A nanobody against a DUF4440 protein, mutant by mutant

A phenylalanine sits on a loop at one end of this binding site, the only large aromatic side chain in a patch rich in threonine. Beside it runs a helix bearing histidines and a methionine, and a stretch of strand completes the surface. The target is a DUF4440 domain-containing protein from Thermosporothrix, possibly just one domain of it, and the binder is a nanobody. All structures and outcomes here are a model's predictions, plausible but untested by experiment.

Target sequence: MENVATIDEQAIRSLYQQLIDAWNNGDGQAYGAVFTEDASYVDVTGTNTQGRHAISASHQHMFQTFLKGSQLVATITSIRFLRPDVALLHVLGNTLLPGQTELAPDRATMETAIAVKEQGKWLFAALQNTRIMQMPPRQ

Starting nanobody: QVQLQESGGGLVQPGGSLRLSCAASGSISNNYMVGWYRQAPGKQREPVAISFNVVFTAYAEPVKGRFTISRDNAQNKVYLQMNSLKPEDTAVYYCWLLSLRTGEESWGQGTQVTVSS

In silico complex, binder last:
């Protein structure tokens, strides 16, 4: 179990690196490829995108428009195996916009992801991103 | 496939206002990103305003504070309110949708906006 978990953990870290590389290359098809065919994606706006193809298309659009030239900076803060073939991740994320050299605190996120192993290959089945912010006043 | 038809373009003097309307042939619910693009003569088509859902929108920098996108999911319509118009806003304006379920895009035929004295 220890050696299998180490191999699977490295595979999951590699999968997340592919996601980062796809973002940093502005490649929506490569971005969607890290997801299962029926994956569920929820971004920081609360918008839910369903399925690999829609995830690819929506991200390709953003990489050509409002995210053009942006760089994803992310650190996996935990990986927990719920089952031998199901893992729960938390990822601390942020972006650098074109021309910026410092990360802005108001773009910081905590991300939850579910990775599943299908036919020996790890893919993300779900991803939800949460903007790190101060809670608004209760009213 | 959802079909889109724009209206409300025309000729207007600098400083004036126009409201563009886009009628969709089917439901545009929160399962769609919706938006407006524009293309000036000799230039590439560029985004103007994108509505991700009924709460969150993004605007191109040259139009921030002057343009407002809105959507009416009940009537399957998308609007662009354009205020304080400038000659550089002259372009064909296109309505756009992206399905968050299929990844399929839809584009309108465009409506001309001309800002001139």
């Amino acid at each position: 179990m220890e050696n299998v978990a180490t191999i699977d953990e490295q595979a999951i870290r590699s999968l997340y690196q592919q996601l980062i590389d796809a973002w940093n290359n502005g490649d929506g098809q490569a971005y969607g490829a890290v997801f299962t065919e029926d994956a569920s994606y929820v971004d920081v706006t609360g918008t839910n995108t369903q399925g690999r193809h829609a995830i690819s298309a929506s991200h390709q659009h953003m990489f050509q428009t409002f995210l053009k030239g942006s760089q994803l900076v992310a650190t996996i803060t935990s990986i927990r195996f719920l089952r031998p073939d199901v893992a729960l991740l938390h990822v601390l994320g942020n972006t650098l916009l074109p021309g910026q050299t410092e990360l802005a605190p108001d773009r910081a996120t905590m991300e939850t992801a579910i990775a599943v192993k299908e036919q020996g290959k790890w893919l993300f089945a779900a991803l939800q991103n949460t903007r790190i912010m101060q809670m608004p006043p209760r009213q | 496939q959802v079909q889109l038809q724009e209206s409300g373009g025309g000729l207007v003097q600098p400083g004036g206002s126009l409201r563009l309307s886009c009628a969709a042939s089917g439901s545009i619910s929160n399962n769609y990103m919706v938006g407006w693009y524009r293309q000036a003569p000799g230039k590439q088509r560029e985004p103007v305003a994108i509505s991700f859902n009924v709460v969150f929108t993004a605007y191109a920098e040259p139009v921030k504070g002057r343009f407002t996108i809105s959507r009416d999911n009940a009537q399957n319509k998308v609007y662009l309110q354009m205020n304080s118009l400038k000659p550089e806003d002259t372009a064909v304006y296109y309505c756009w949708l992206l399905s968050l379920r299929t990844g399929e895009e839809s584009w309108g035929q465009g409506t001309q906006v001309t800002v001139s004295s």

Residues are numbered sequentially along each chain, not by an antibody scheme. At the start, the nanobody's CDR2 faces the target's Thr45, Thr47, Met62 and Phe66, while CDR3 lies along the target's strand, from Thr47 to Gln50, and its helix. Each mutant is made from the running best, initially the starting nanobody, and compared with it.

Thr102Ser, in CDR3, leaves predicted binding about the same. Threonine hydrogen-bonds to the target's His53 through its backbone, and serine does likewise. A backbone bond has little obvious use for the missing methyl group. Thr102 stays.

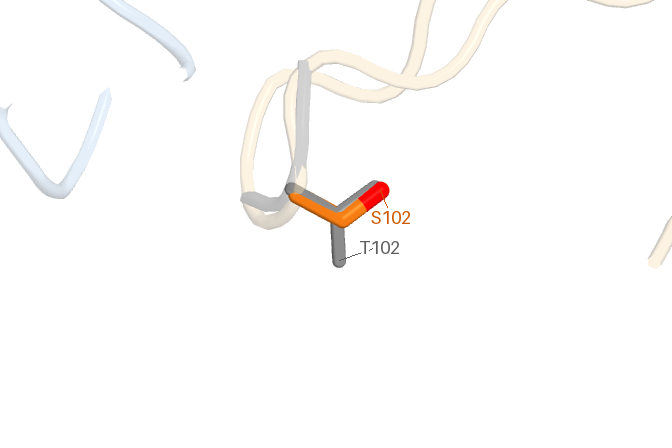
Thr102Ser, with the old side chain in gray and the new in orange; target residues are blue in these close-ups, though none is near enough to appear here. The close-ups each come from a single predicted structure, whose polar contacts are dashed; the text follows the consensus of the predictions, so the two can differ.

Phe56Val, in CDR2, ranks about level with the running best. The ring rests against the target's Thr45, and the much smaller valine keeps that contact, which suggests that most of the ring contributes little. The mutation is not carried forward.

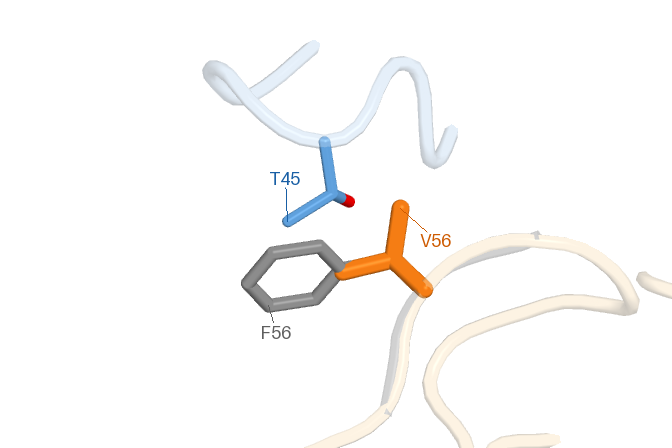
Phe56Val beside the target's Thr45.

With Phe52Tyr, also in CDR2, predicted binding is essentially unchanged. Either ring leans on the target's Met62, and the added hydroxyl finds no hydrogen-bond partner on the target. The binder's Leu100 loses touch with the target's Thr47, at no apparent cost. The running best stands.

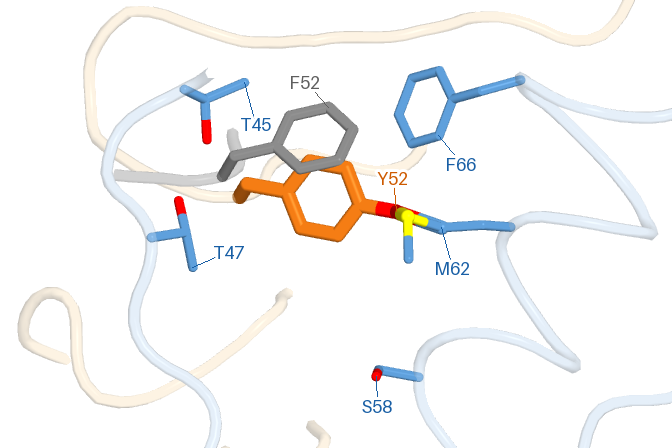
Phe52Tyr with the target's Thr45, Thr47, Ser58, Met62 and Phe66.

Leu100Phe, in CDR3, is expected to hurt. Leucine lies against the target's Thr47 and Thr49 and makes a backbone-to-backbone hydrogen bond with its Gln50. Phenylalanine keeps all of this and also reaches the target's Ser58, so the contacts do not explain the loss. Perhaps a flat, rigid ring fits less comfortably between strand and helix. Leu100 remains.

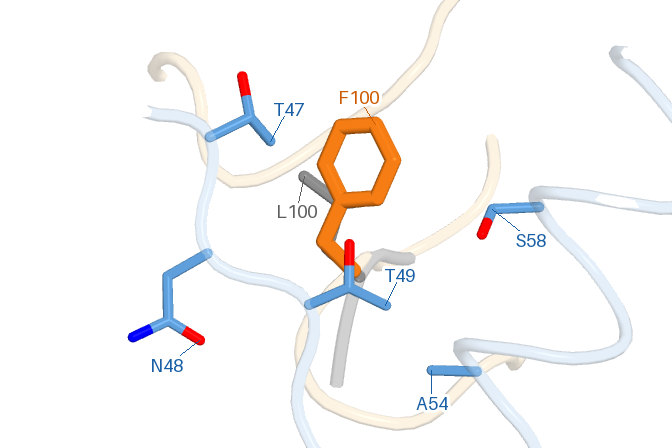
Leu100Phe with the target's Thr47, Asn48, Thr49, Ala54 and Ser58.

The CDR2 pair Phe56Gln/Tyr59Phe ranks lower. Glutamine still meets the target's Thr45, and either ring at 59 only grazes its Phe66. The differences lie elsewhere. The binder's Tyr37 no longer rests on the target's His61, its Pro47 leaves the target's Phe66, and its Asn53 loses a hydrogen bond to the backbone of the target's Thr45. New contacts from the binder's Met33, Phe52 and Glu105 apparently fail to compensate. Neither mutation can be blamed individually, and both are dropped.

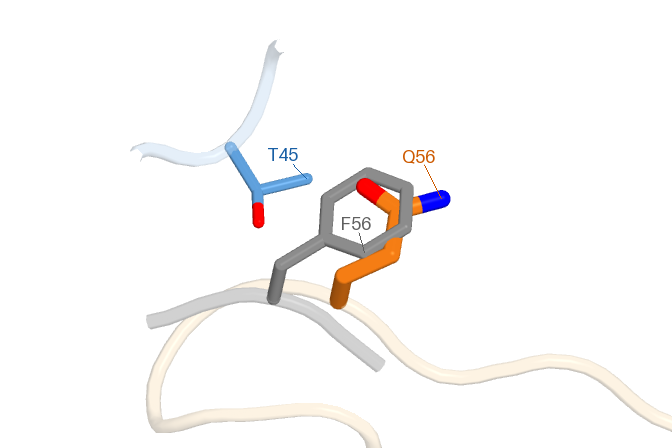
Phe56Gln beside the target's Thr45.

Phe52Leu/Phe56Asn improves predicted binding. Where the ring at 52 touched the target's Met62, leucine meets its Thr45, Thr47 and Phe66. Asparagine at 56 holds on to the target's Thr45 and adds Phe66. A branched aliphatic side chain plausibly nestles well among threonine methyl groups and an aromatic ring.

The surroundings shift too. The binder's Ile50 and Ala58 gain the target's Thr65, and its Met33 gains the target's Ser58. Meanwhile the binder's Pro47 leaves the target's Phe66, Leu100 leaves the target's Thr47, and Asn53 gives up its bond to the target's Thr45 backbone. This mutant alone cannot divide the credit between its mutations, and both enter the new running best.

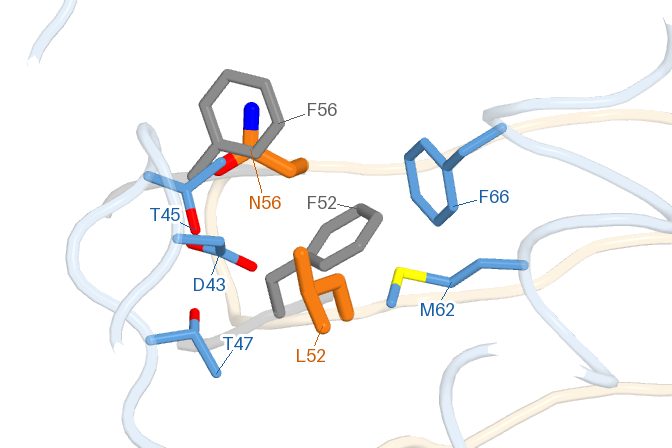
Phe52Leu/Phe56Asn with the target's Asp43, Thr45, Thr47, Met62 and Phe66.

Leu100Gly sharply reduces predicted binding. Leucine covers the target's Thr49 and pairs its backbone with the target's Gln50, but with glycine the model cannot place the nanobody reliably. Glycine can make the same backbone bond in principle, so the likely trouble is the missing side chain, a floppier CDR3, or both. The running best keeps leucine.

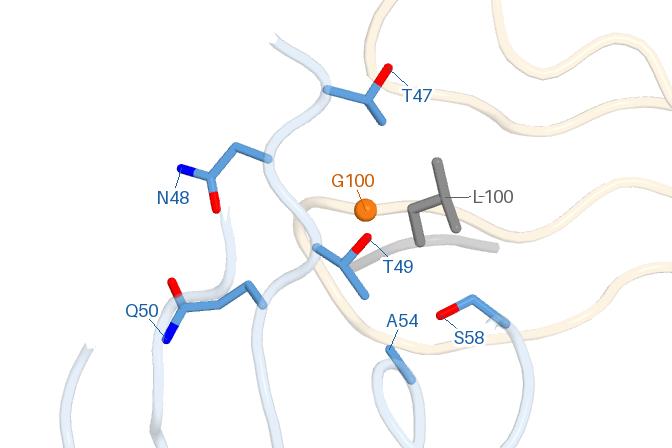
Leu100Gly with the target's Thr47, Asn48, Thr49, Gln50, Ala54 and Ser58.

Leu52Phe, which restores the original ring while keeping Asn56, ranks far lower. The side chain returns to the target's Met62 and abandons its Thr45, Thr47 and Phe66. The binder's Asn56, Ala58 and Glu105 also lose their contacts with the target's Phe66, Thr65 and His61, respectively. This isolates position 52: with Asn56 present, leucine is strongly favored over phenylalanine, and it stays. Whether Asn56 adds anything itself remains open.

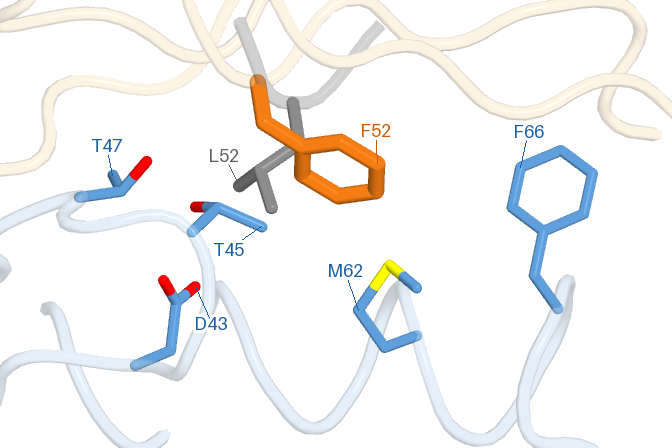
Leu52Phe with the target's Asp43, Thr45, Thr47, Met62 and Phe66.

Leu52Ile/Asn53Tyr is expected to hurt badly. Isoleucine, which branches closer to the backbone, touches the target's Thr47 and Met62 but misses Thr45 and Phe66. The binder's Asn53 hydrogen-bonds to the target's Thr45 and Thr47, whereas tyrosine merely brushes Thr47. An amide suits threonine hydroxyls because it can both donate and accept hydrogen bonds at short reach. Either mutation could account for the drop, and neither is kept.

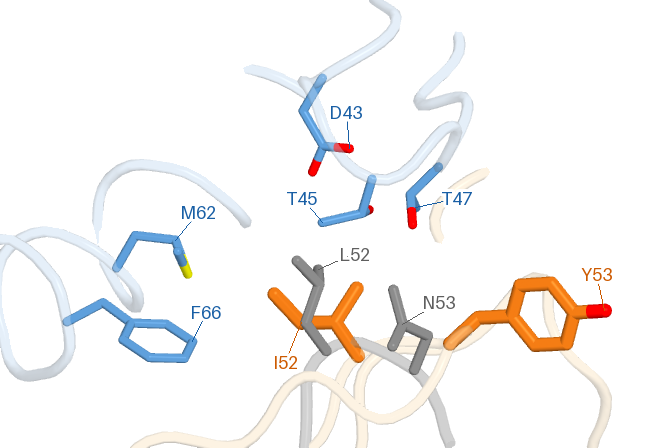
Leu52Ile/Asn53Tyr with the target's Asp43, Thr45, Thr47, Met62 and Phe66.

Predicted binding falls steeply with Leu98Phe, in CDR3. Both side chains sit against Ala57 and Ser58 on the target's helix. Elsewhere, several contacts of the starting design return, while the binder's Met33, Ile50 and Leu52 lose the target's Ser58, Thr65 and Thr47, respectively. Small helix residues let a partner come close, so a ring may wedge the nanobody into a different seating, though the contacts alone do not explain so large a loss. Leu98 stays.

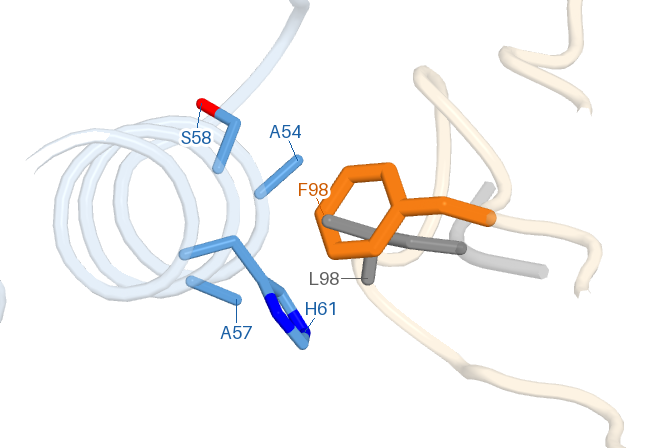
Leu98Phe with the target's Ala54, Ala57, Ser58 and His61.

Leu100Trp ranks far below the running best. In place of leucine's contact with the target's Thr49 and backbone bond to its Gln50, there is no trustworthy arrangement to inspect. Since glycine, phenylalanine and tryptophan all do worse than leucine, this spot seems to need a hydrophobic side chain of moderate size. The mutation is discarded.

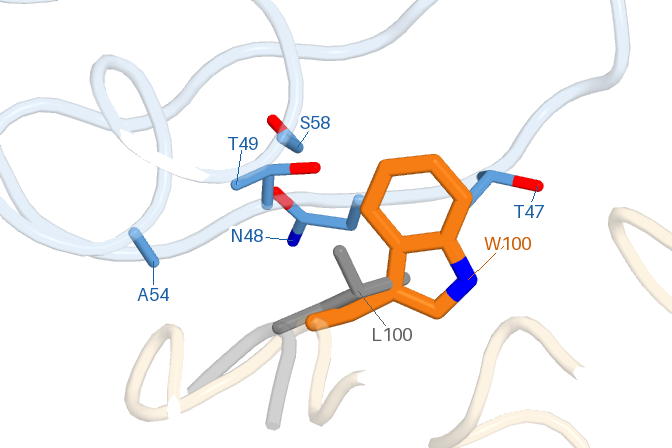
Leu100Trp with the target's Thr47, Asn48, Thr49, Ala54 and Ser58.

For Leu52Ser, predicted binding is reduced. Serine only skims the target's Thr45 and Thr47 and falls short of its Phe66, and the binder's Ala58 slips off the target's Thr65. A small polar group probably leaves leucine's space unfilled, although it costs less than the return to phenylalanine. Leucine is retained.

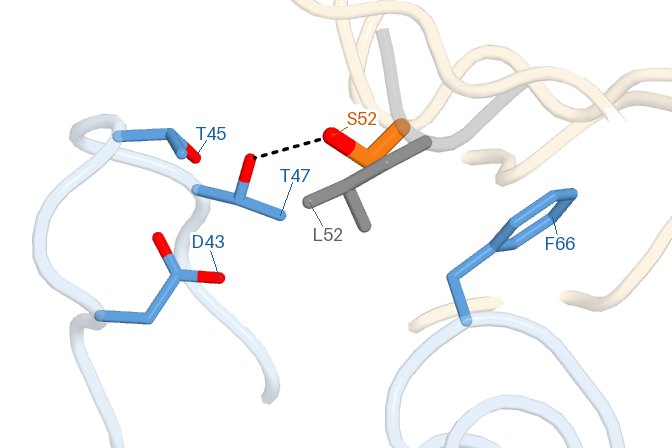
Leu52Ser with the target's Asp43, Thr45, Thr47 and Phe66.

Ala58Trp, in CDR2, is expected to help. Alanine already touches the target's Thr65 and Phe66. Tryptophan keeps both and adds a hydrogen bond to the backbone of Thr65, while the binder's Asn56 lets go of the target's Phe66. The indole offers a broad face for packing and an NH that can donate to a backbone carbonyl, and this loop evidently has room for it. This mutant becomes the running best.

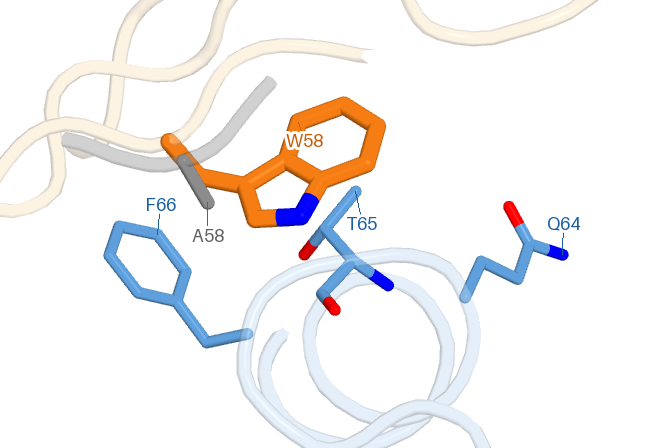
Ala58Trp with the target's Gln64, Thr65 and Phe66.

Leu52Pro/Asn53Asp ranks lower. In the running best, Leu52 now spans the target's Thr45, Thr47, Met62 and Phe66, and proline keeps only Phe66. Aspartate hydrogen-bonds to the target's Thr45 but not its Thr47, perhaps because it lacks asparagine's donor group. The binder's Met33 and Asn56 also lose the target's Met62 and Thr45, respectively. The two effects cannot be separated, and the pair is set aside.

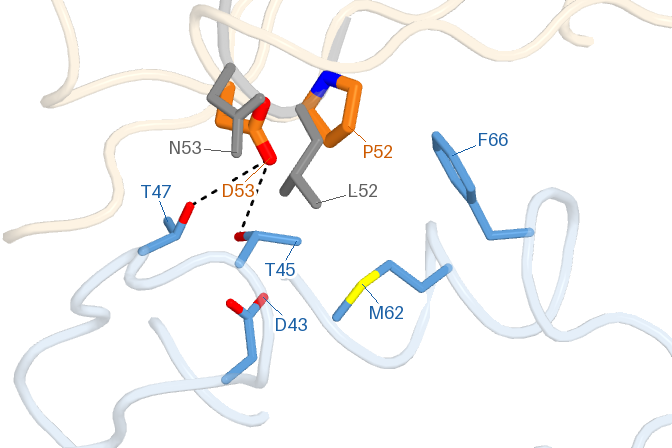
Leu52Pro/Asn53Asp with the target's Asp43, Thr45, Thr47, Met62 and Phe66.

Asn56Ser/Gly103Gln, spanning CDR2 and CDR3, brings a large drop in predicted binding. Beforehand, Asn56 rests on the target's Thr45, and Gly103 lies just within reach of its His53, Ala54 and Ala57. The mutant yields no dependable model of the complex. Glutamine may crowd the helix or distort a turn that needs glycine, but serine's part cannot be ruled out. Neither mutation is adopted.

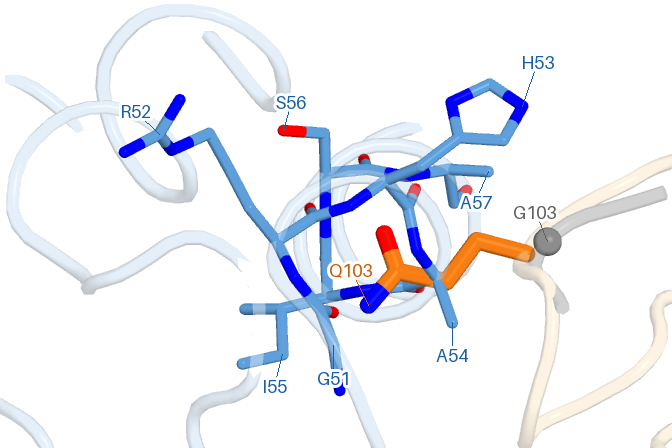
Gly103Gln laid onto the earlier design's pose, with target residues Gly51 through Ala57.

Thr57Leu/Trp58Leu, in CDR2, is expected to hurt. Threonine at 57 has only a glancing contact with the target's Phe66, and leucine has no steady partner. Leucine at 58 keeps the target's Phe66 but loses both the packing and the hydrogen bond at Thr65. The binder's Tyr37 and Ile50 gain packing against the target's His61, while Met33, Ile50 and Leu52 lose the target's Ser58, Thr65 and Thr45, respectively. Removing the indole is a plausible cause, though not an isolated one. The running best is unchanged.

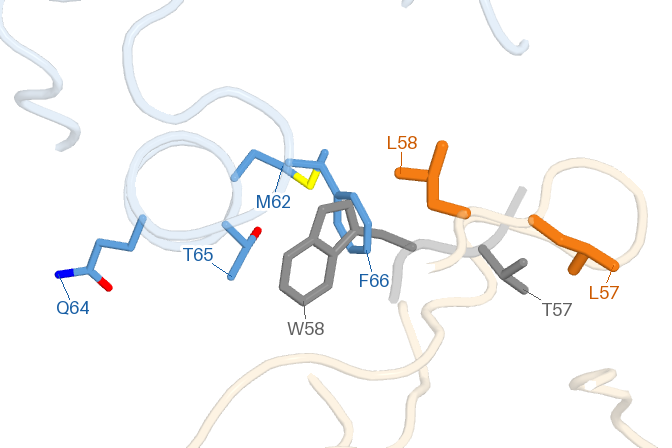
Thr57Leu/Trp58Leu with the target's Met62, Gln64, Thr65 and Phe66.

Thr57Ile makes no appreciable difference to predicted binding. Isoleucine, like threonine, only grazes the target's Phe66, so extra hydrophobic surface seems to have little to cover. Thr57 stays.

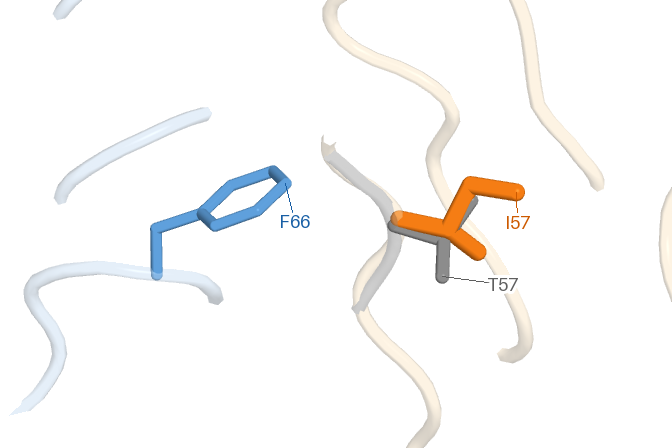
Thr57Ile beside the target's Phe66.

The best design overall is Phe52Leu/Phe56Asn/Ala58Trp. It ranks far higher than the starting nanobody, and its interface is predicted with confidence.

Final nanobody: QVQLQESGGGLVQPGGSLRLSCAASGSISNNYMVGWYRQAPGKQREPVAISLNVVNTWYAEPVKGRFTISRDNAQNKVYLQMNSLKPEDTAVYYCWLLSLRTGEESWGQGTQVTVSS

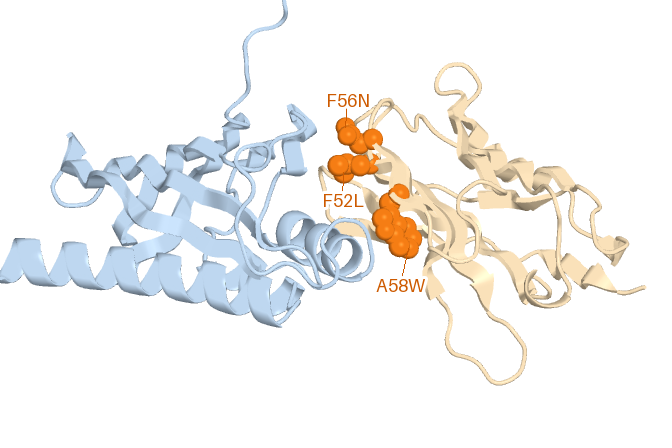
The final complex, with the target in pale blue, the nanobody in pale orange and the side chains that differ from the start as orange spheres.

For this target, the predictions favor a CDR2 fitted closely around its Phe66 and the nearby threonines. That means leucine at binder position 52, bridging the target's Thr45, Thr47, Met62 and Phe66, and tryptophan at 58, covering its Thr65 and Phe66 and bonding to the loop's backbone. The binder's Asn53 supplies hydrogen bonds to the target's Thr45 and Thr47, though it was never changed alone. In CDR3, the predictions favor leucine at both 98, against the helix, and 100, against the strand. The binder's Tyr37, Trp96 and Glu105 surround the target's His61, and its Arg101 bonds to the backbone of the target's Asn48, but these positions are untested.

Conservative swaps at binder positions 57 and 102 appear neutral, as does valine at 56 in the starting design. The predictions argue against aromatic rings at 52, 98 and 100, against shrinking 52 to serine or 100 to glycine, and, less certainly, against adding bulk at 103. Among the positions tried, a larger ring pays off only at 58, beside the target's phenylalanine loop, while the more tightly fitted spots prefer leucine.